The binder covers a patch of the tRNA threonylcarbamoyladenosine biosynthesis protein TsaE where proline, methionine and tyrosine side chains on a short helical stretch sit among mostly acidic neighbours.

Target sequence: MFDYKDVRHWKKVYQSDISNIIVELKESLKEPAIVVLNGPVGAGKTTFTNIFLGEDNSGSPTYSLINDCGEVVHADFYRLETAEEIMHLELPMYLEEKKYFLVEWGKDYIRDIYRELSDDFHYFQLDIESNEVKDGHDEASRNYFLKKIIF

Starting minibinder, 94 residues: NEERRAELIWRIKRILRRIKLLLYLLRVLRSNRGGSSSSSSSSSSSYRRFKRQILNAYRRANSKGRKKLRKKYRRMIVRLIRKAKKLIKKLKKL

The two are predicted to dock like this:
Amino acid sequence: MFDYKDVRHWKKVYQSDISNIIVELKESLKEPAIVVLNGPVGAGKTTFTNIFLGEDNSGSPTYSLINDCGEVVHADFYRLETAEEIMHLELPMYLEEKKYFLVEWGKDYIRDIYRELSDDFHYFQLDIESNEVKDGHDEASRNYFLKKIIF
Amino acid sequence: NEERRAELIWRIKRILRRIKLLLYLLRVLRSNRGGSSSSSSSSSSSYRRFKRQILNAYRRANSKGRKKLRKKYRRMIVRLIRKAKKLIKKLKKL
């Protein structure tokens, strides 16, 4: 069991502003950091990840759970079926010398990730939610809530 | 106390396995030999994926890139040895 501590939030963020939010988010993290992206389908987890990575990783991740993207590793655990599969990924070897580990669909596996990485990383969760589209806007804004995970 | 001891032993064994893999890969990469046998038990599919990824990265790299990869893997081994020593110390205190 673990708790959360509020760190920072951003509200009413449009897609063109996400890169600025990422700068502020990186300032709020303690490196090396794991960021579990949490939100329902369509909340914008993948959009956030792509902007975070800088779009230079347009490789094909369809057969890979984990992508090495320079100083960042990105994982999408949507297709995992058991927590045992986390142990088979060899996370410590992927994350050697990395600054950030971004995990989509990782909320259910936080304990298993911690067992593999322990105190080598600082653990955060980013809760992402979409707002309703307002008059005069073509897209919904989003809210981002950064929390530290306390084990 | 028995559960903490078992957890430490489990973690140490996993670190030692990773060290062995890296040492084997450094030996293979130095000889520029392709492909490793996949005759290990079926419980290590992620292990084979990681190993394949390293070999592919090495094959695709030029001479300078290969040197950087070997240096990276040697640094990983040193770090893993340090972690194992720390855990062994904890185990001896139990």
């Amino acid at each position: 069991m673990f708790d959360y501590k509020d760190v920072r939030h951003w509200k009413k963020v449009y897609q063109s502003d996400i890169s600025n939010i990422i700068v502020e988010l990186k300032e709020s993290l303690k490196e090396p950091a794991i960021v579990v992206l949490n939100g329902p389908v369509g909340a914008g987890k993948t959009t956030f990840t792509n902007i975070f990575l800088g779009e230079d990783n347009s490789g094909s991740p369809t057969y890979s759970l984990i992508n090495d993207c320079g100083e960042v590793v990105h994982a999408d655990f949507y297709r995992l079926e058991t927590a045992e599969e986390i142990m088979h990924l060899e996370l410590p070897m992927y994350l050697e010398e990395k600054k950030y580990f971004l995990v989509e669909w990782g909320k259910d596996y936080i304990r298993d990730i911690y067992r593999e990485l322990s105190d080598d990383f600082h653990y955060f969760q980013l809760d992402i939610e979409s707002n309703e589209v307002k008059d005069g806007h073509d897209e919904a804004s989003r809210n981002y809530f950064l929390k530290k995970i306390i084990f | 106390n028995e559960e903490r001891r078992a957890e430490l032993i489990w973690r140490i064994k996993r670190i030692l396995r990773r060290i062995k893999l890296l040492l084997y890969l450094l030996r293979v990469l130095r000889s520029n030999r392709g492909g490793s046998s996949s005759s290990s038990s079926s419980s290590s599919s992620s292990y084979r994926r990681f190993k394949r990824q390293i070999l592919n990265a090495y094959r695709r790299a030029n001479s300078k890139g290969r040197k950087k990869l070997r240096k990276k893997y040697r640094r990983m081994i040193v770090r893993l040895i340090r972690k194992a020593k720390k855990l062994i110390k904890k185990l001896k205190k139990l």

At the start, binder helix 1 lays L21 and L22 against target M93, while its R14, R17 and R18 reach toward target E90 and E116. Loop residue S46 rests on target H88, F50 in helix 2 meets target M93 and Y94, and helix 3 runs past target E96 and E97. All structures and outcomes here are computed predictions, not measurements.

## Round 1: M76F and R79K

These helix 3 substitutions together rank far better than the start, and both enter the working design. Binder F76 keeps the methionine's contacts with target M93 and E96 and also reaches P92, while K79 preserves the salt bridge to target E96. Elsewhere, binder R11 gains a hydrogen bond to the target R115 backbone, binder Y47 gains one to target E90, and the binder F50 backbone replaces Q53 in bonding to target Y94. An aromatic ring against proline is a plausible source of the gain, but neither substitution is tested alone.

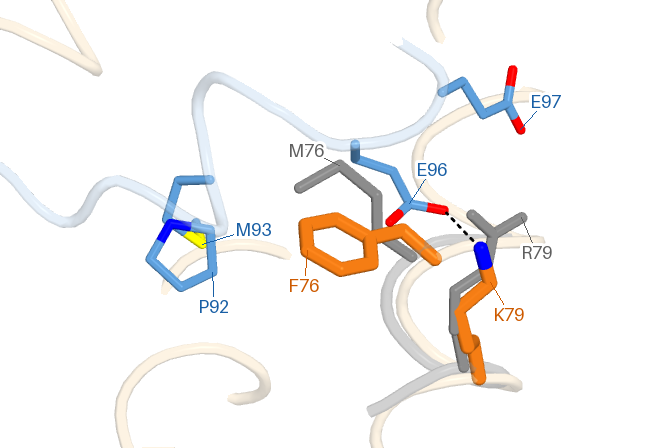
M76F and R79K beside target P92, M93, E96 and E97, with old side chains gray, new ones orange and target residues blue. Here and below, any dashes link polar atoms that lie close in one sampled model; the text counts only contacts that most of the models share.

## Round 2: Y47G and Q53M

Combining Y47G in the loop with Q53M in helix 2 comes out far behind in the prediction. In the working design, Y47 leans on target E90 and hydrogen bonds to it, and Q53 bonds to the backbone of target I66. Neither replacement has a comparable polar side chain. The variant cannot be placed reliably on the target, so its contacts cannot show which loss matters.

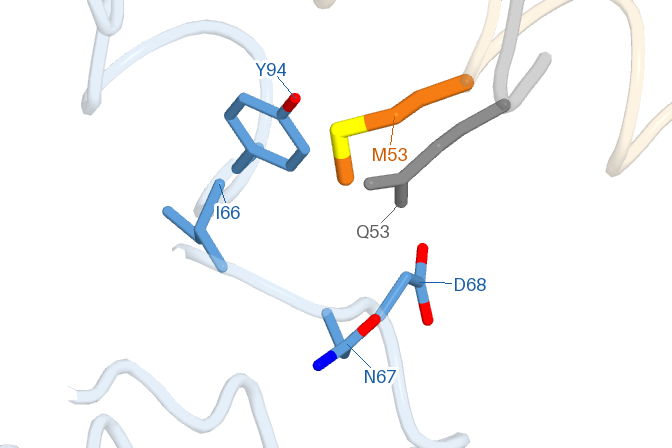
Q53M near target I66, N67, D68 and Y94, with the variant laid onto the earlier design's pose.

## Round 3: Y47G

On its own, Y47G scores far above the working design and is kept. Binder G47 gives up the tyrosine's contact with target E90 and forms a backbone-to-backbone hydrogen bond with target H88, perhaps because glycine lets the loop settle closer. Binder S46 now bonds to target E90 and binder Q53 to target Y94, although R11 loses its bond to the target backbone. This result also singles out Q53M as the damaging substitution in round 2, at least alongside G47.

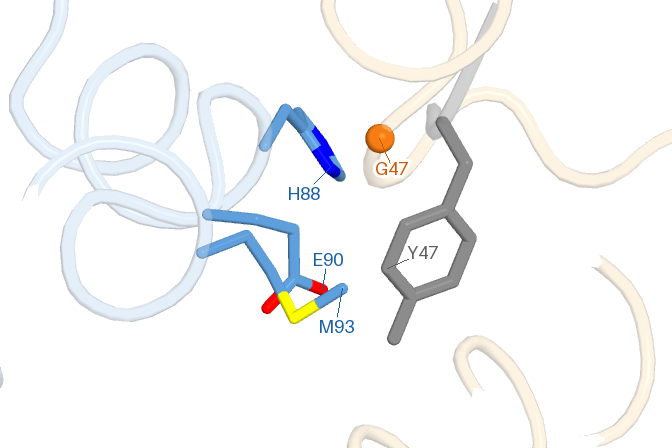
Y47G with target H88, E90 and M93.

## Round 4: F76Y

F76Y is predicted to be very damaging, so the phenylalanine stays. Binder F76 nestles against target P92, M93 and E96, and tyrosine adds only a hydroxyl. That group may crowd the site or be buried without a partner, but the variant has no dependable pose to confirm either idea.

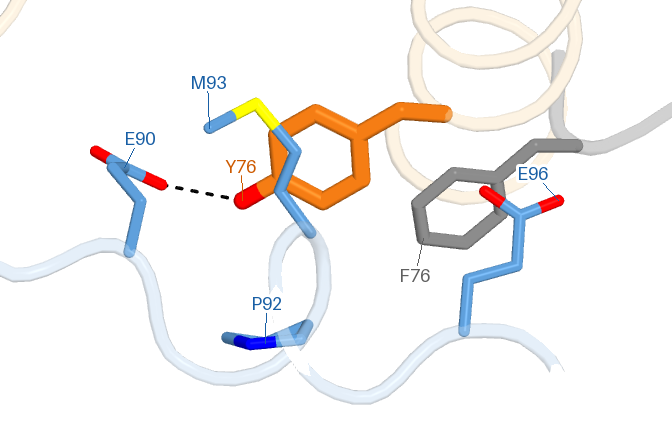
F76Y with target E90, P92, M93 and E96.

## Round 5: R18F and R49A

With R18F in helix 1 and R49A in helix 2, the design ranks far worse. Binder R18 normally forms salt bridges with target E90 and E116 while lying against P92 and M93, and binder R49 touches target L65. Phenylalanine cannot pair with the glutamates, and alanine probably falls short of the leucine. Either could contribute, and the modelled placement is too uncertain to say more.

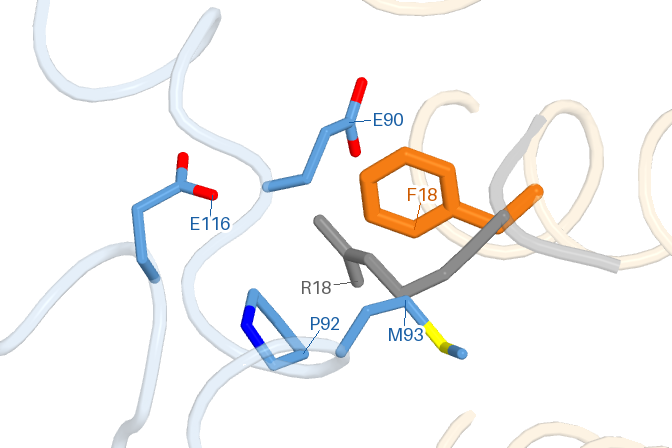
R18F with target E90, P92, M93 and E116.

## Round 6: R11Q and R18F

Pairing R18F with R11Q, also in helix 1, is expected to hurt badly. Again, no convincing binding arrangement emerges. Binder R11 only grazes target S118 in the working design, so suspicion falls on losing the much more engaged R18, though the pair does not isolate it.

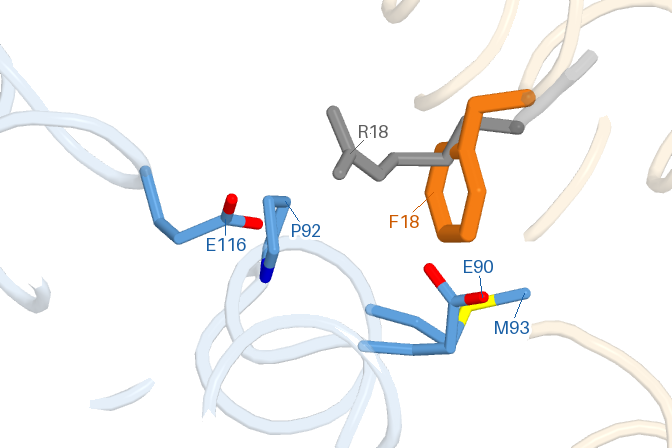
R18F, from the variant that also carries R11Q, beside target E90, P92, M93 and E116.

## Round 7: S46G and F50L

S46G with F50L scores far below the working design. Without the serine hydroxyl, binder position 46 loses its hydrogen bond to target E90 and just brushes H88. Binder L50 still sits against target M93 and Y94, but its backbone no longer bonds to Y94. Retaining the nonpolar contact seems insufficient when the polar ones go, although the cost cannot be divided between the substitutions.

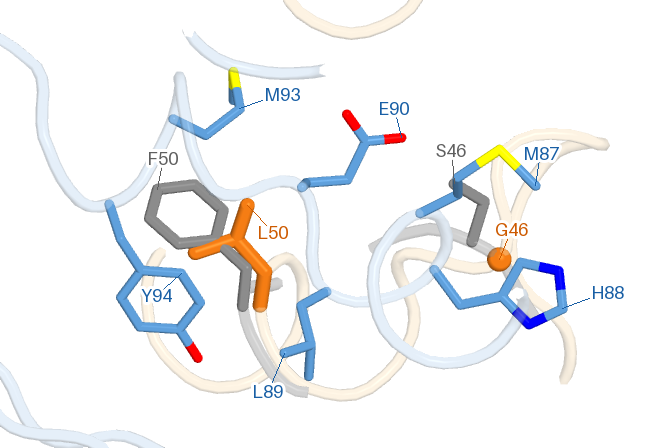
F50L and S46G with target M87, H88, L89, E90, M93 and Y94.

## Round 8: R18F and F50Y

The combination of R18F and F50Y falls far behind in the prediction. It removes the binder arginine that pairs with target E90 and E116, and adds a hydroxyl to the ring facing target M93 and Y94. There is no trustworthy pose to inspect. The same is true of the other R18F variants, which makes that substitution the likelier cause.

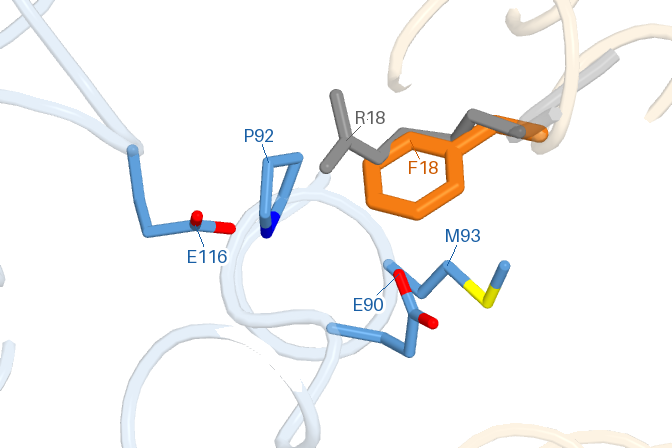
R18F, from the variant that also carries F50Y, beside target E90, P92, M93 and E116.

## Round 9: R11Q and F50Y

Together, R11Q and F50Y rank far worse. Binder position 11 stays peripheral, skimming target R115 instead of S118. Binder Y50 keeps the packing against target M93 and Y94 but lacks the backbone hydrogen bond to Y94, and binder K72 loses its bond to the target E96 backbone. These modest changes do not clearly explain so large a drop.

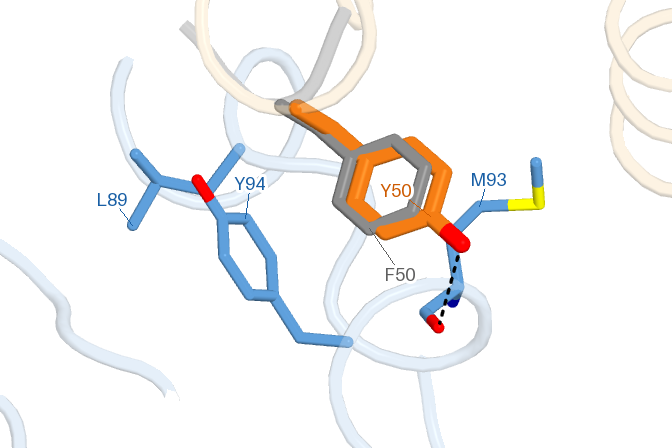
F50Y with target L89, M93 and Y94.

## Round 10: R14M

The single helix 1 substitution R14M is predicted to be highly damaging. Binder R14 donates a hydrogen bond to the backbone of target M87 and forms salt bridges with E90 and E116, whereas methionine finds no lasting contact. An uncharged chain, even a long one, appears poorly suited to this acidic spot. Farther away, binder Q53 loses its bond to target I66, and binder K72 loses its bond to target E96 and its packing against E97.

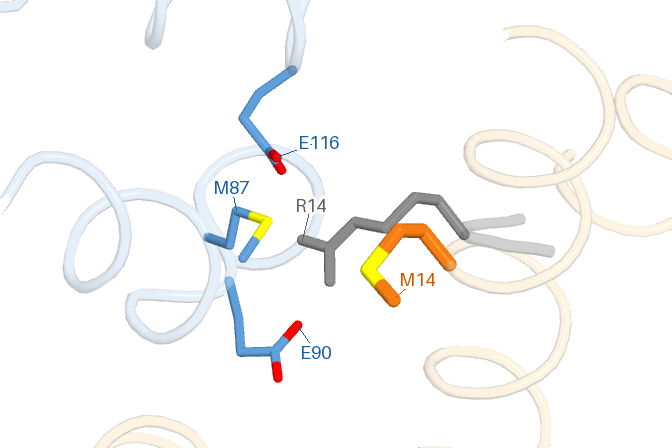
R14M with target M87, E90 and E116.

## Round 11: R18V

R18V alone scores far below the working design. Valine still touches target M93, but it gives up P92 and the salt bridges to E90 and E116, and binder W10 comes away from target M87. This isolates binder position 18 and suggests that it needs arginine's reach and charge as well as nonpolar surface.

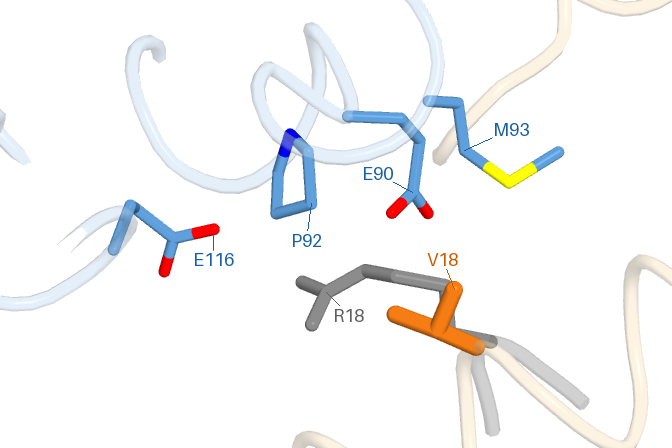
R18V with target E90, P92, M93 and E116.

## Round 12: S46N and Q53T

S46N and Q53T together are expected to hurt considerably. Binder N46 makes no consistent contact where serine bonds to target E90. Binder T53 hardly reaches target Y94, whereas glutamine lies against it and bonds to both Y94 and the I66 backbone. The salt bridge between binder R14 and target E90 also disappears. Both replacements are polar, so length and geometry probably matter at one or both sites.

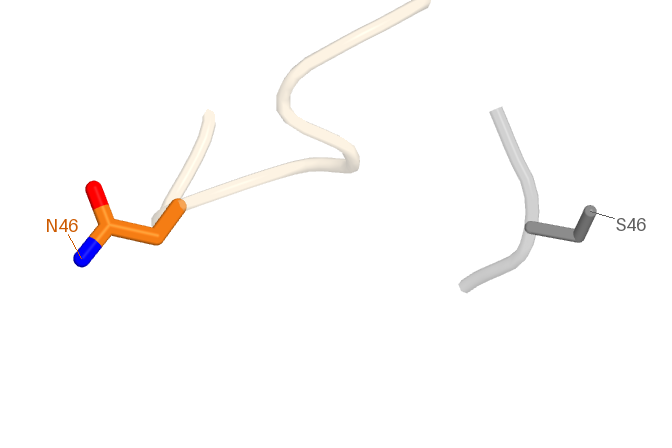
S46N with the old binder laid onto the new pose, and no target residue close enough to be drawn.

## Round 13: R18A and R49F

The variant carrying R18A and R49F comes out far behind in the prediction, with its position on the target unresolved. Alanine removes the charge that meets target E90 and E116 and most of the chain that covers P92 and M93. That fits the other results at binder position 18, and leaves open whether a phenylalanine could suit target L65.

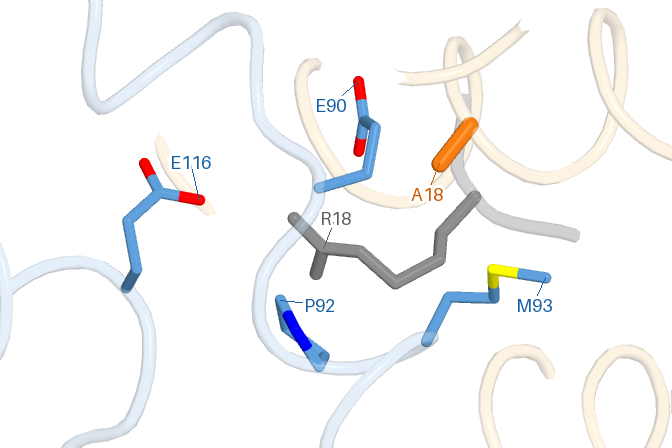
R18A with target E90, P92, M93 and E116.

## Round 14: R11F and R14V

R11F plus R14V ranks far worse and yields no reliable pose. Both replace helix 1 arginines with hydrophobic residues. Given round 10, losing binder R14's bonds to target M87, E90 and E116 could be explanation enough. The effect of F11, at a binder position that scarcely meets target S118, remains unknown.

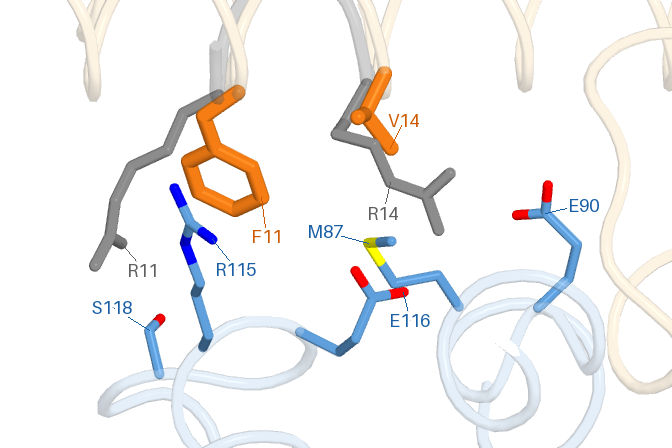
R14V and R11F near target M87, E90, R115, E116 and S118, with the variant laid onto the earlier design's pose.

## Round 15: R17H and F50Y

R17H with F50Y is predicted to be advantageous, and both are carried forward. Binder R17 makes only glancing contact with target E90 in the working design, while the more compact H17 hydrogen bonds to it. Binder Y50 stays against target M93 and Y94, again without the backbone bond, and binder R14 takes over from W10 in packing against target M87. Since F50Y also appears in variants that rank far worse, H17 is the tempting explanation, but neither substitution is isolated.

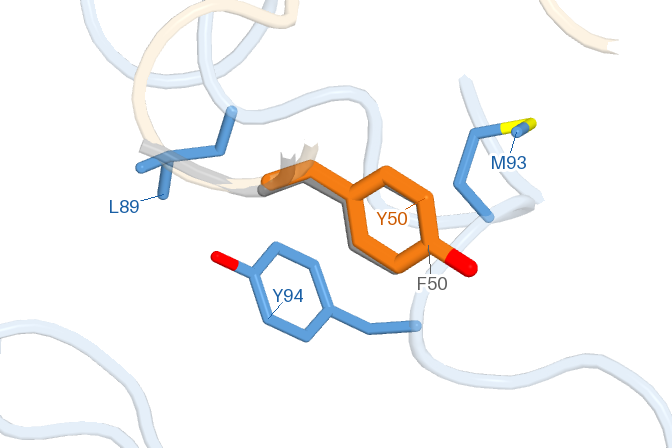
F50Y, from the variant that also carries R17H, beside target L89, M93 and Y94.

## The resulting design

The best design overall carries R17H, Y47G, F50Y, M76F and R79K. It ranks far better than the start, and its interface is predicted with confidence.

Final sequence: NEERRAELIWRIKRILHRIKLLLYLLRVLRSNRGGSSSSSSSSSSSGRRYKRQILNAYRRANSKGRKKLRKKYRRFIVKLIRKAKKLIKKLKKL

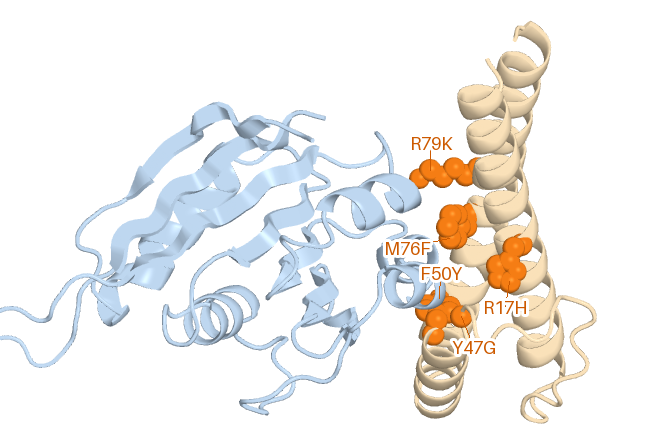
The whole final complex, with the target pale blue, the binder pale orange and side chains that differ from the start as orange spheres.

The predictions favor a binder that covers target P92, M93 and Y94 with nonpolar surface and matches the surrounding acids with positive charge. On the binder, the cover comes from L21, L22, an aromatic ring at position 50 and phenylalanine at 76. Binder R14 and R18 pair with target E90 and E116, while binder R75, K79 and K83 meet target E97, E96 and D120, respectively.

Around that core, the favored binder residues make well-placed hydrogen bonds: H17 and S46 to target E90, Q53 to target I66 and Y94, and G47 through its backbone to target H88. The predictions argue against hydrophobic replacements at binder positions 14 and 18, a hydroxyl on the ring at 76, and methionine at 53. Replacing S46, shortening Q53 or putting leucine at 50 also looks risky, though that evidence comes only from paired substitutions.